Client: The target is a bacterial CoA-binding protein: MTTQEILTKYNTIAVFGMSGNPTKAAYEVPEFMMKNGYKIIPINLVEKEILGKEVYHSIMEVPDKIEILDVFRPSQEALDVVKQAIERKKAKGDIDVIWLQLGIYNDEAKELAEQNGIEFVQNKCLKIEYNSQIKD

The starting nanobody, numbered sequentially along its chain, is: QVQLVQSGGGLVQAGGSLRLSCAASVRISSIDVMGWYRQAPGKQRELVADIQRDGRTFYADSGKGRFTISRDNAKNTVYLQMNRLKPEDTAVYYCHAVTFGYGLHDAWGQGTQVTVSS

Predicted structure:
Amino acid sequence: MTTQEILTKYNTIAVFGMSGNPTKAAYEVPEFMMKNGYKIIPINLVEKEILGKEVYHSIMEVPDKIEILDVFRPSQEALDVVKQAIERKKAKGDIDVIWLQLGIYNDEAKELAEQNGIEFVQNKCLKIEYNSQIKD
Amino acid sequence: QVQLVQSGGGLVQAGGSLRLSCAASVRISSIDVMGWYRQAPGKQRELVADIQRDGRTFYADSGKGRFTISRDNAKNTVYLQMNRLKPEDTAVYYCHAVTFGYGLHDAWGQGTQVTVSS
Repeated sequence: MTTQEILTKYNTIAVFGMSGNPTKAAYEVPEFMMKNGYKIIPINLVEKEILGKEVYHSIMEVPDKIEILDVFRPSQEALDVVKQAIERKKAKGDIDVIWLQLGIYNDEAKELAEQNGIEFVQNKCLKIEYNSQIKD
Repeated sequence: QVQLVQSGGGLVQAGGSLRLSCAASVRISSIDVMGWYRQAPGKQRELVADIQRDGRTFYADSGKGRFTISRDNAKNTVYLQMNRLKPEDTAVYYCHAVTFGYGLHDAWGQGTQVTVSS
């Protein structure tokens, strides 16, 4: 799928590695997407609340359906994140897309995700793609 | 606001080479990601290659092995060397720059036509 098709088809975004610090891309990008009609579910190991929303501490703990798993973690962690996503997909049947943010790419993670029927985007920013593919 | 000025496009025969240039209005060492996208008629703009501040590079499959991104900090310029060009490489090529810090900002160059004849 193209990024335009993904952002048109899906609405619920769980953000792995979301930040509570307003100066970080991992805060700014999800905040922007929320203001543009996307449902944002924060995942962070230590935070209790971000943007007035409850923060979950693992992918598996998220009670809502996850359509897009948005990843703000270093490239070397991406394979482990994909493995956790596959575990959740097997258990709950969700997660249609894994999206690695700009500057984050891992071809081994891509191969694993695609072999398990998960669409994979890497090295792209949700905000930049929304502005260029949806809003413009 | 970063401004980007492109040069280096044109018409070339299949199998030929071109080098695209993109000059930035600020020091490129202060830009987090610089790269190249392309858009063929009736198609979406797609990433070709980029380079991060720390020098890490990413190449899309379409140009992997044929294209090389590089930079010259002294000239504030990023280059895309395109070798073994194919007719399917025909597109408008756009330079792109992203900075984090003080909010996320991005800028596009004006675009340059690359035409590869068979």

Consultant: All structures and outcomes here are computed predictions, not measurements.

Client: What happens with binder replacements Asp50 to Ser and Phe58 to Trp?

Consultant: Predicted affinity is about the same, so the starting design remains the incumbent. In CDR2, Ser50 keeps the hydrogen bond to target Asn123, suggesting that it needs no charge. Trp58 still lies against target Tyr105 and Asn123 but leaves Gln122.

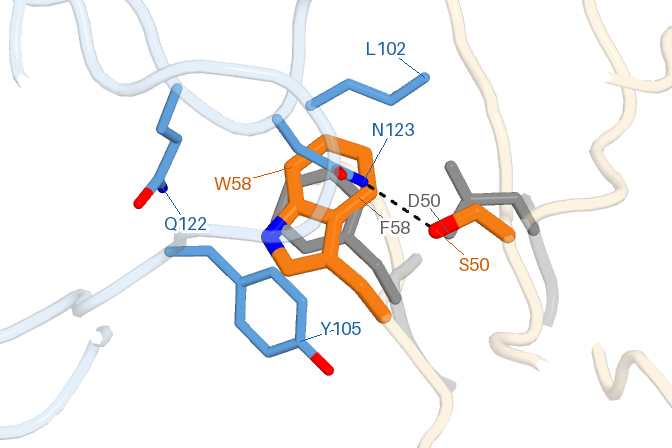
Asp50 to Ser and Phe58 to Trp, old side chains gray and new orange, with target Tyr105, Gln122 and Asn123 in blue. Throughout, dashed lines are the polar contacts of just the one model drawn; the text counts only contacts that most of the models share.

Client: And Arg56 to Gln with Asp106 to Asn?

Consultant: That is a large predicted loss, and the binder has no reliable placement. In the incumbent, Arg56 in CDR2 grazes target Ser75, Gly103 and Tyr105, while Asp106 in CDR3 meets target Ile128. Both replacements remove a charge, but neither residue has a salt bridge to the target that would explain the loss.

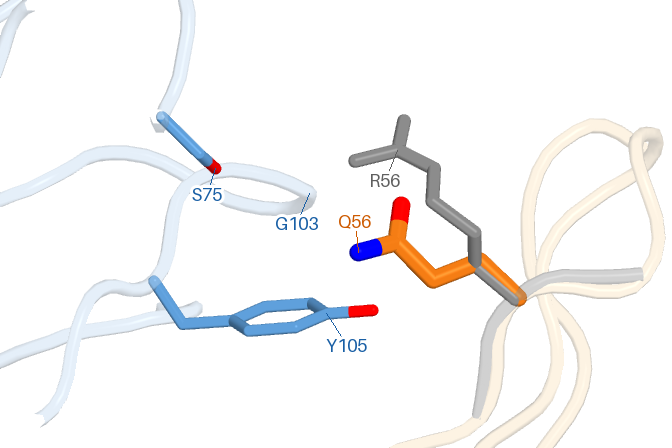
Arg56 to Gln, overlaid on the incumbent's pose near target Ser75, Gly103 and Tyr105.

Client: What about Val33 to Met and Phe58 to Asp?

Consultant: By the model, this variant is far less likely to bind, and its position is uncertain. Val33 in CDR1 normally rests against target Leu102. Methionine may crowd that spot, or aspartate may be a poor substitute for the ring covering target Tyr105.

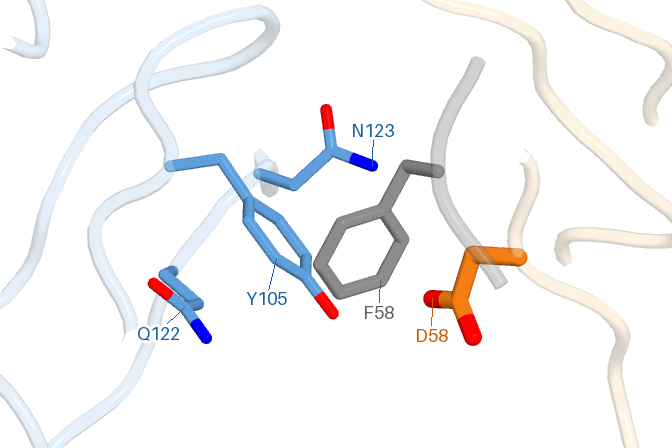
Phe58 to Asp beside target Tyr105, Gln122 and Asn123.

Client: Phe100 to Leu with Leu104 to Tyr?

Consultant: Predicted affinity is far lower, with no dependable complex. These CDR3 residues ordinarily touch target Leu102 and Ile128, respectively. Shrinking one and enlarging the other could spoil the hydrophobic fit.

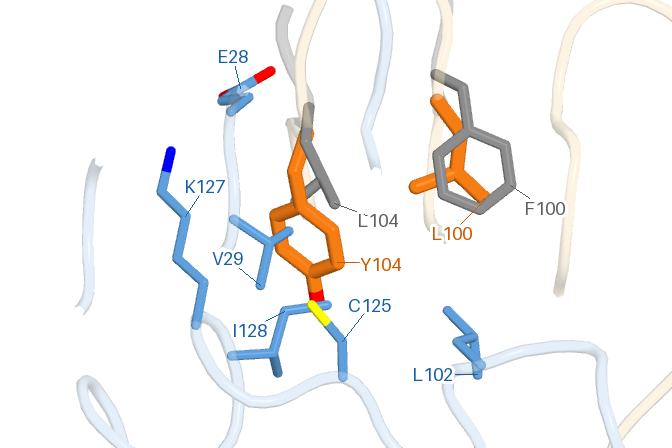
Phe100 to Leu and Leu104 to Tyr, overlaid on the incumbent's pose near target Glu28, Leu102 and Ile128.

Client: Suppose Leu104 to Tyr comes with Asp50 to Tyr instead?

Consultant: Again the predicted loss is large and the docking unresolved. The repeat casts suspicion on Tyr104 without isolating it, since a bulky Tyr50 could also disrupt the hydrogen bond to target Asn123.

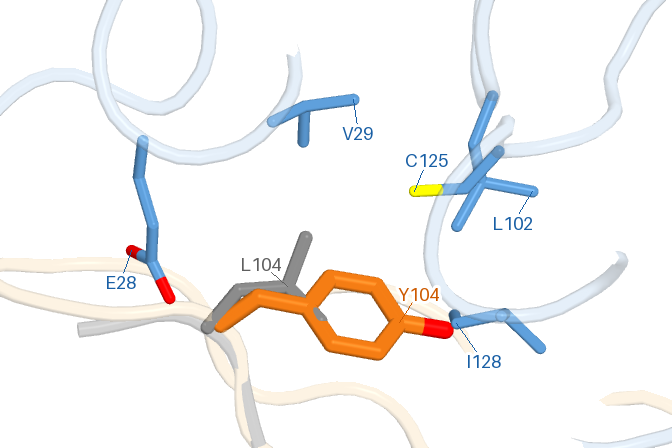
Leu104 to Tyr, overlaid on the incumbent's pose near target Glu28, Val29 and Ile128.

Client: How do Tyr102 to Gly and Leu104 to Ile fare?

Consultant: This variant is predicted to bind more tightly and becomes the incumbent. Ile104 keeps the backbone hydrogen bond to target Glu28 and the contact with Ile128, and adds packing against the target helix at Ala25 and Glu28. Its branching may suit that surface better. Binder position 102 has no lasting contact either way, though glycine could help by reshaping the loop.

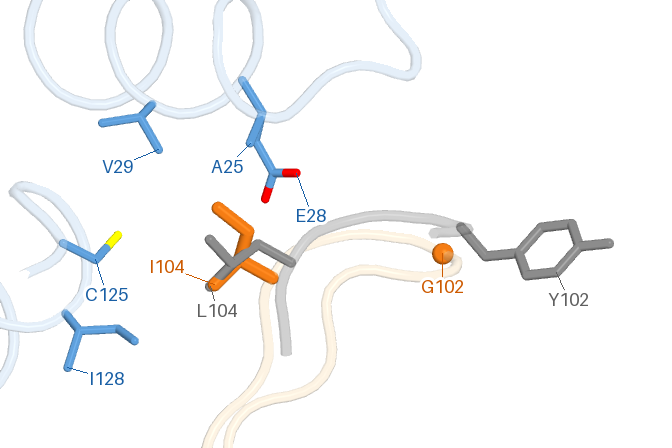
Tyr102 to Gly and Leu104 to Ile with target Ala25, Glu28 and Ile128.

Client: What of Gln52 to Phe with Phe58 to Trp?

Consultant: It is a predicted gain, and both replacements carry forward. Phe52 in CDR2 gives up a hydrogen bond to the backbone of target Gly103 but lies against both Gly103 and Tyr105. Binder Trp58 also touches that tyrosine, and Arg56 gains a hydrogen bond to it. Since the earlier pair containing Trp58 is neutral, aromatic packing by Phe52 is the likelier, though unproven, cause.

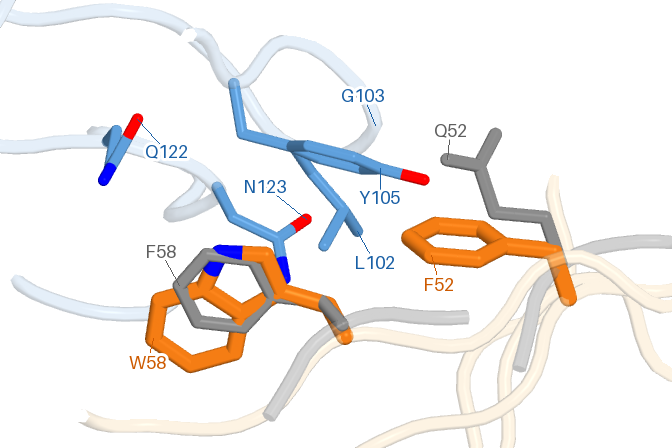
Gln52 to Phe and Phe58 to Trp beside target Gly103, Tyr105 and Asn123.

Client: Met34 to Val and Thr57 to Ile?

Consultant: Predicted affinity is essentially unchanged, so neither is kept. Position 34 in CDR1 makes no stable contact, and position 57 in CDR2 only brushes target Tyr105 with either side chain.

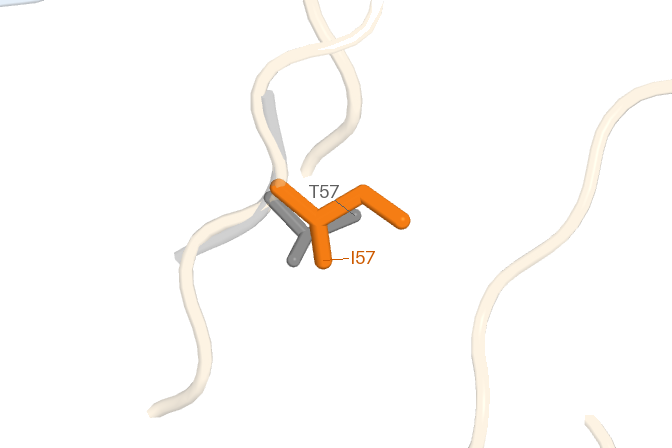
Thr57 to Ile, with no target residue close enough to draw.

Client: What follows from Arg56 to Leu and Gly103 to Tyr in the binder?

Consultant: They are expected to reduce affinity sharply, leaving no trustworthy pose. Leucine cannot reproduce arginine's side-chain hydrogen bonds to target Tyr105 and the Gly103 backbone. The binder's own Gly103 just skims target Glu28, and tyrosine there might distort CDR3.

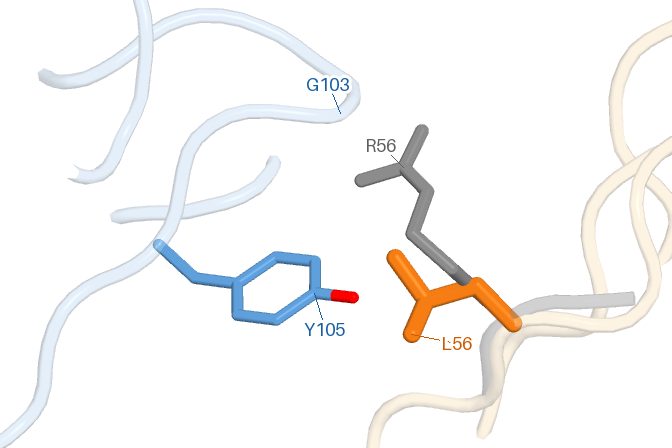
Arg56 to Leu, overlaid on the incumbent's pose near target Gly103 and Tyr105.

Client: And Arg53 to Ser with Thr57 to Ile?

Consultant: Predicted binding holds level, and the incumbent stays. Position 53 in CDR2 has no persistent contact before or after, and Ile57 remains peripheral. Binder Arg56 loses its hydrogen bond to target Tyr105, which suggests that bond is dispensable.

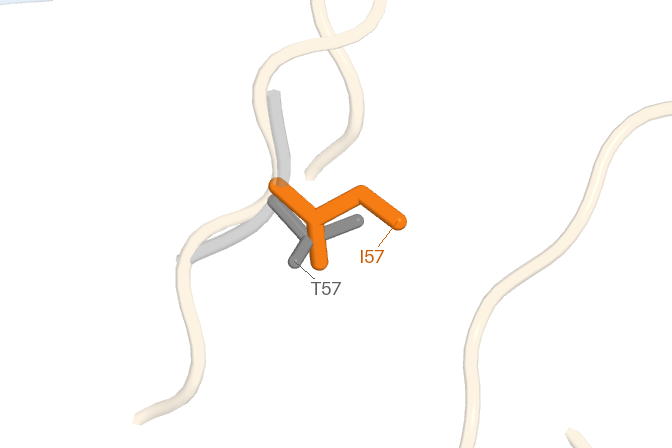
Thr57 to Ile, with no target residue within drawing range.

Client: How about Arg56 to Gln and Phe100 to Tyr?

Consultant: This variant is predicted to bind more weakly. Gln56 still hydrogen-bonds to target Tyr105 but no longer to the Gly103 backbone, perhaps because it is shorter. The more polar Tyr100 nearly loses contact with target Leu102. Either could be responsible.

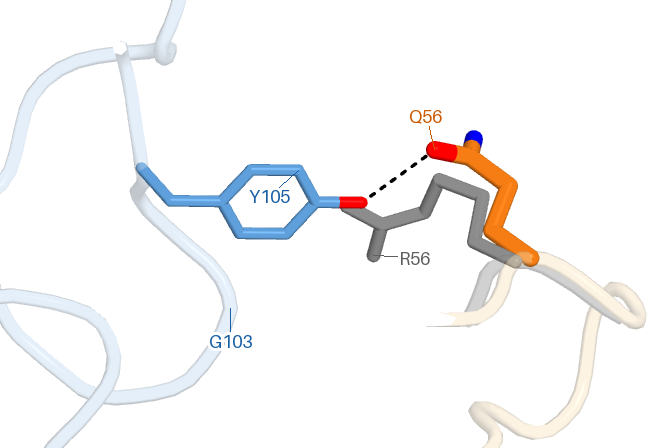
Arg56 to Gln beside target Gly103 and Tyr105.

Client: Phe52 to Tyr with Val98 to Ile?

Consultant: Predicted affinity is much lower. Tyr52 gains hydrogen bonds to target Asn123 and the Gly103 backbone but stops packing against Tyr105. Ile98 in CDR3 retains valine's contacts with target Leu102 and Ile128, while binder Val33 loses Leu102. The new bonds may not repay the cost of burying a hydroxyl, or the larger Ile98 may displace its neighbours.

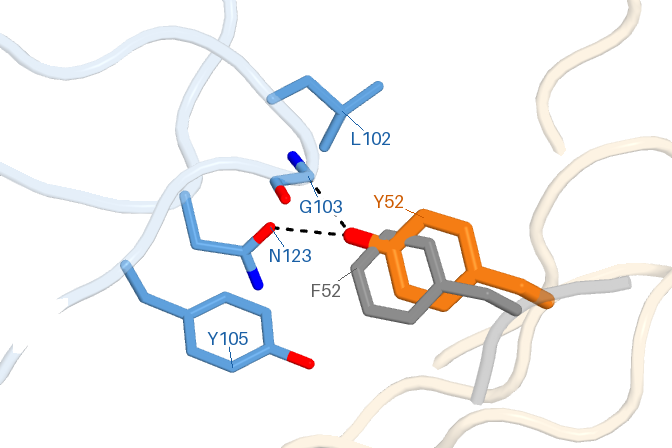
Phe52 to Tyr among target Gly103, Tyr105 and Asn123.

Client: What do Val98 to Thr and Ile104 to Asn do?

Consultant: The model makes binding far less likely and settles on no convincing arrangement. Both put polar groups where hydrocarbon meets target Ile128, and for Val98 also Leu102. Such groups would probably shed water without finding good partners there.

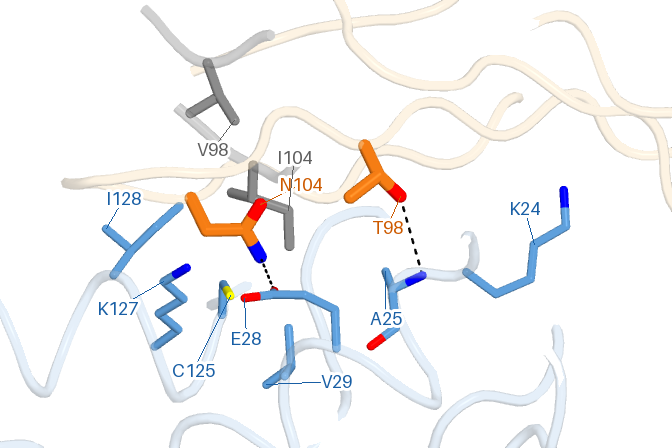
Val98 to Thr and Ile104 to Asn with target Ala25, Glu28 and Ile128.

Client: And Val33 to Ile with Ile104 to Leu?

Consultant: A large predicted loss results. Ile33 still meets target Leu102, and Leu104 keeps its backbone bond to target Glu28 but not its packing there. Binder Val98 also loses target Ile128, and binder Phe100 moves from target Leu102 to Ala25. Shape seems to matter even among hydrophobic residues.

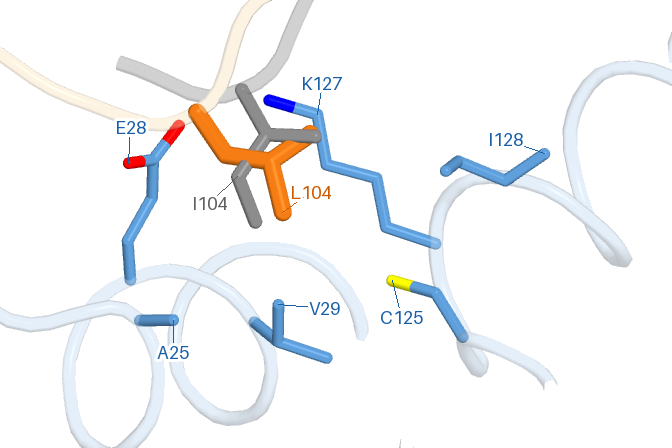
Ile104 to Leu beside target Ala25, Glu28 and Ile128.

Client: What about His96 to Ile and Asp106 to Val?

Consultant: These are expected to enhance affinity, and both join the incumbent. The original CDR3 residues both contact target Ile128; Val106 still does, while Ile96 only grazes it. Removing polar groups beside this hydrophobic side chain plausibly helps. Framework Arg45 also gains a backbone hydrogen bond to target Gln133, although binder Phe100 and Ile104 lose their respective contacts with target Leu102 and Ile128.

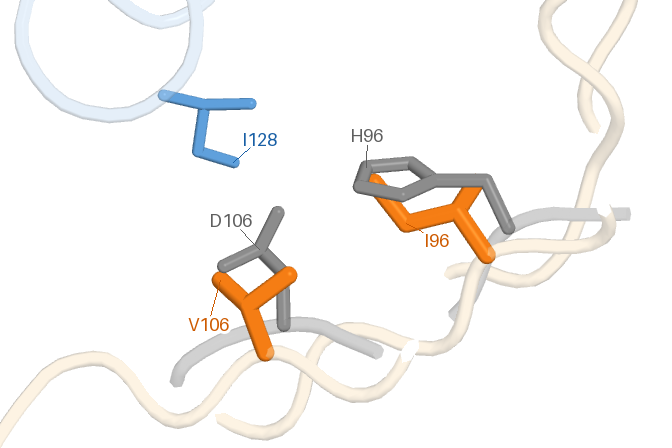
His96 to Ile and Asp106 to Val around target Ile128.

Client: Phe52 to Tyr with Val106 to Asp?

Consultant: The variant is predicted to bind much more weakly. Tyr52 again trades packing against target Tyr105 for hydrogen bonds to Gly103 and Asn123, while Asp106 returns a charge beside target Ile128. Both are plausible causes.

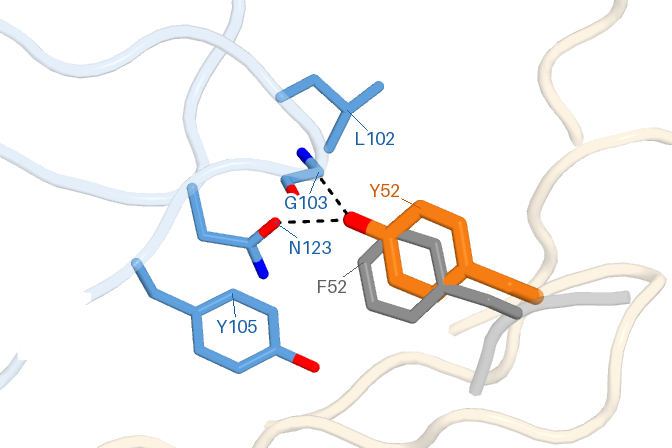
Phe52 to Tyr beside target Gly103, Tyr105 and Asn123.

Client: Which design comes out best?

Consultant: It combines Gln52 to Phe, Phe58 to Trp, His96 to Ile, Tyr102 to Gly, Leu104 to Ile and Asp106 to Val. Its predicted affinity is far higher than the starting design's, and its interface is confidently modelled. The sequence is: QVQLVQSGGGLVQAGGSLRLSCAASVRISSIDVMGWYRQAPGKQRELVADIFRDGRTWYADSGKGRFTISRDNAKNTVYLQMNRLKPEDTAVYYCIAVTFGGGIHVAWGQGTQVTVSS

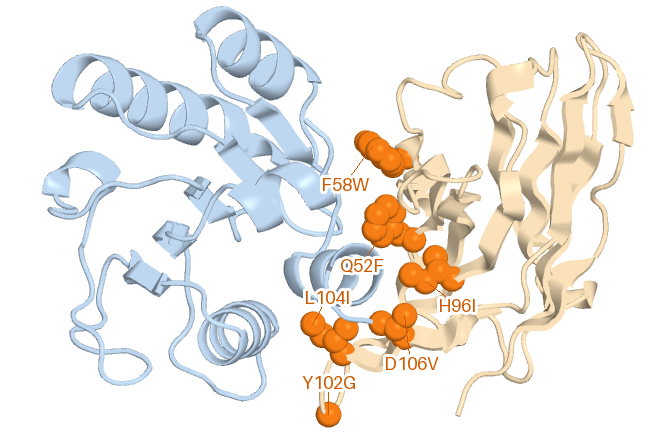
The whole final complex, target pale blue and binder pale orange, with side chains that differ from the start as orange spheres.

Client: What does this target want from a binder?

Consultant: The predictions favor aromatic Phe52 and Trp58 against target Tyr105, Arg56 reaching the target's Gly103 backbone, and a small hydrogen-bonding residue at binder position 50 for target Asn123. They favor compact hydrophobic Val33, Val98 and Val106 over target Leu102 and Ile128, with Ile104 against target Glu28. The framework supplies polar contacts, including hydrogen bonds from Tyr37 and Gln44 and salt bridges from Asp61 and Lys64 to target Lys110 and Asp107.

Because replacements come in pairs, individual blame is inferred. Still, the predictions argue against tyrosine at binder positions 52 or 104, losing Arg56, enlarging Val33, aspartate at 58, and polar side chains at 98, 104 or 106. They generally prefer closely fitted nonpolar packing to hydrogen bonds gained at its expense.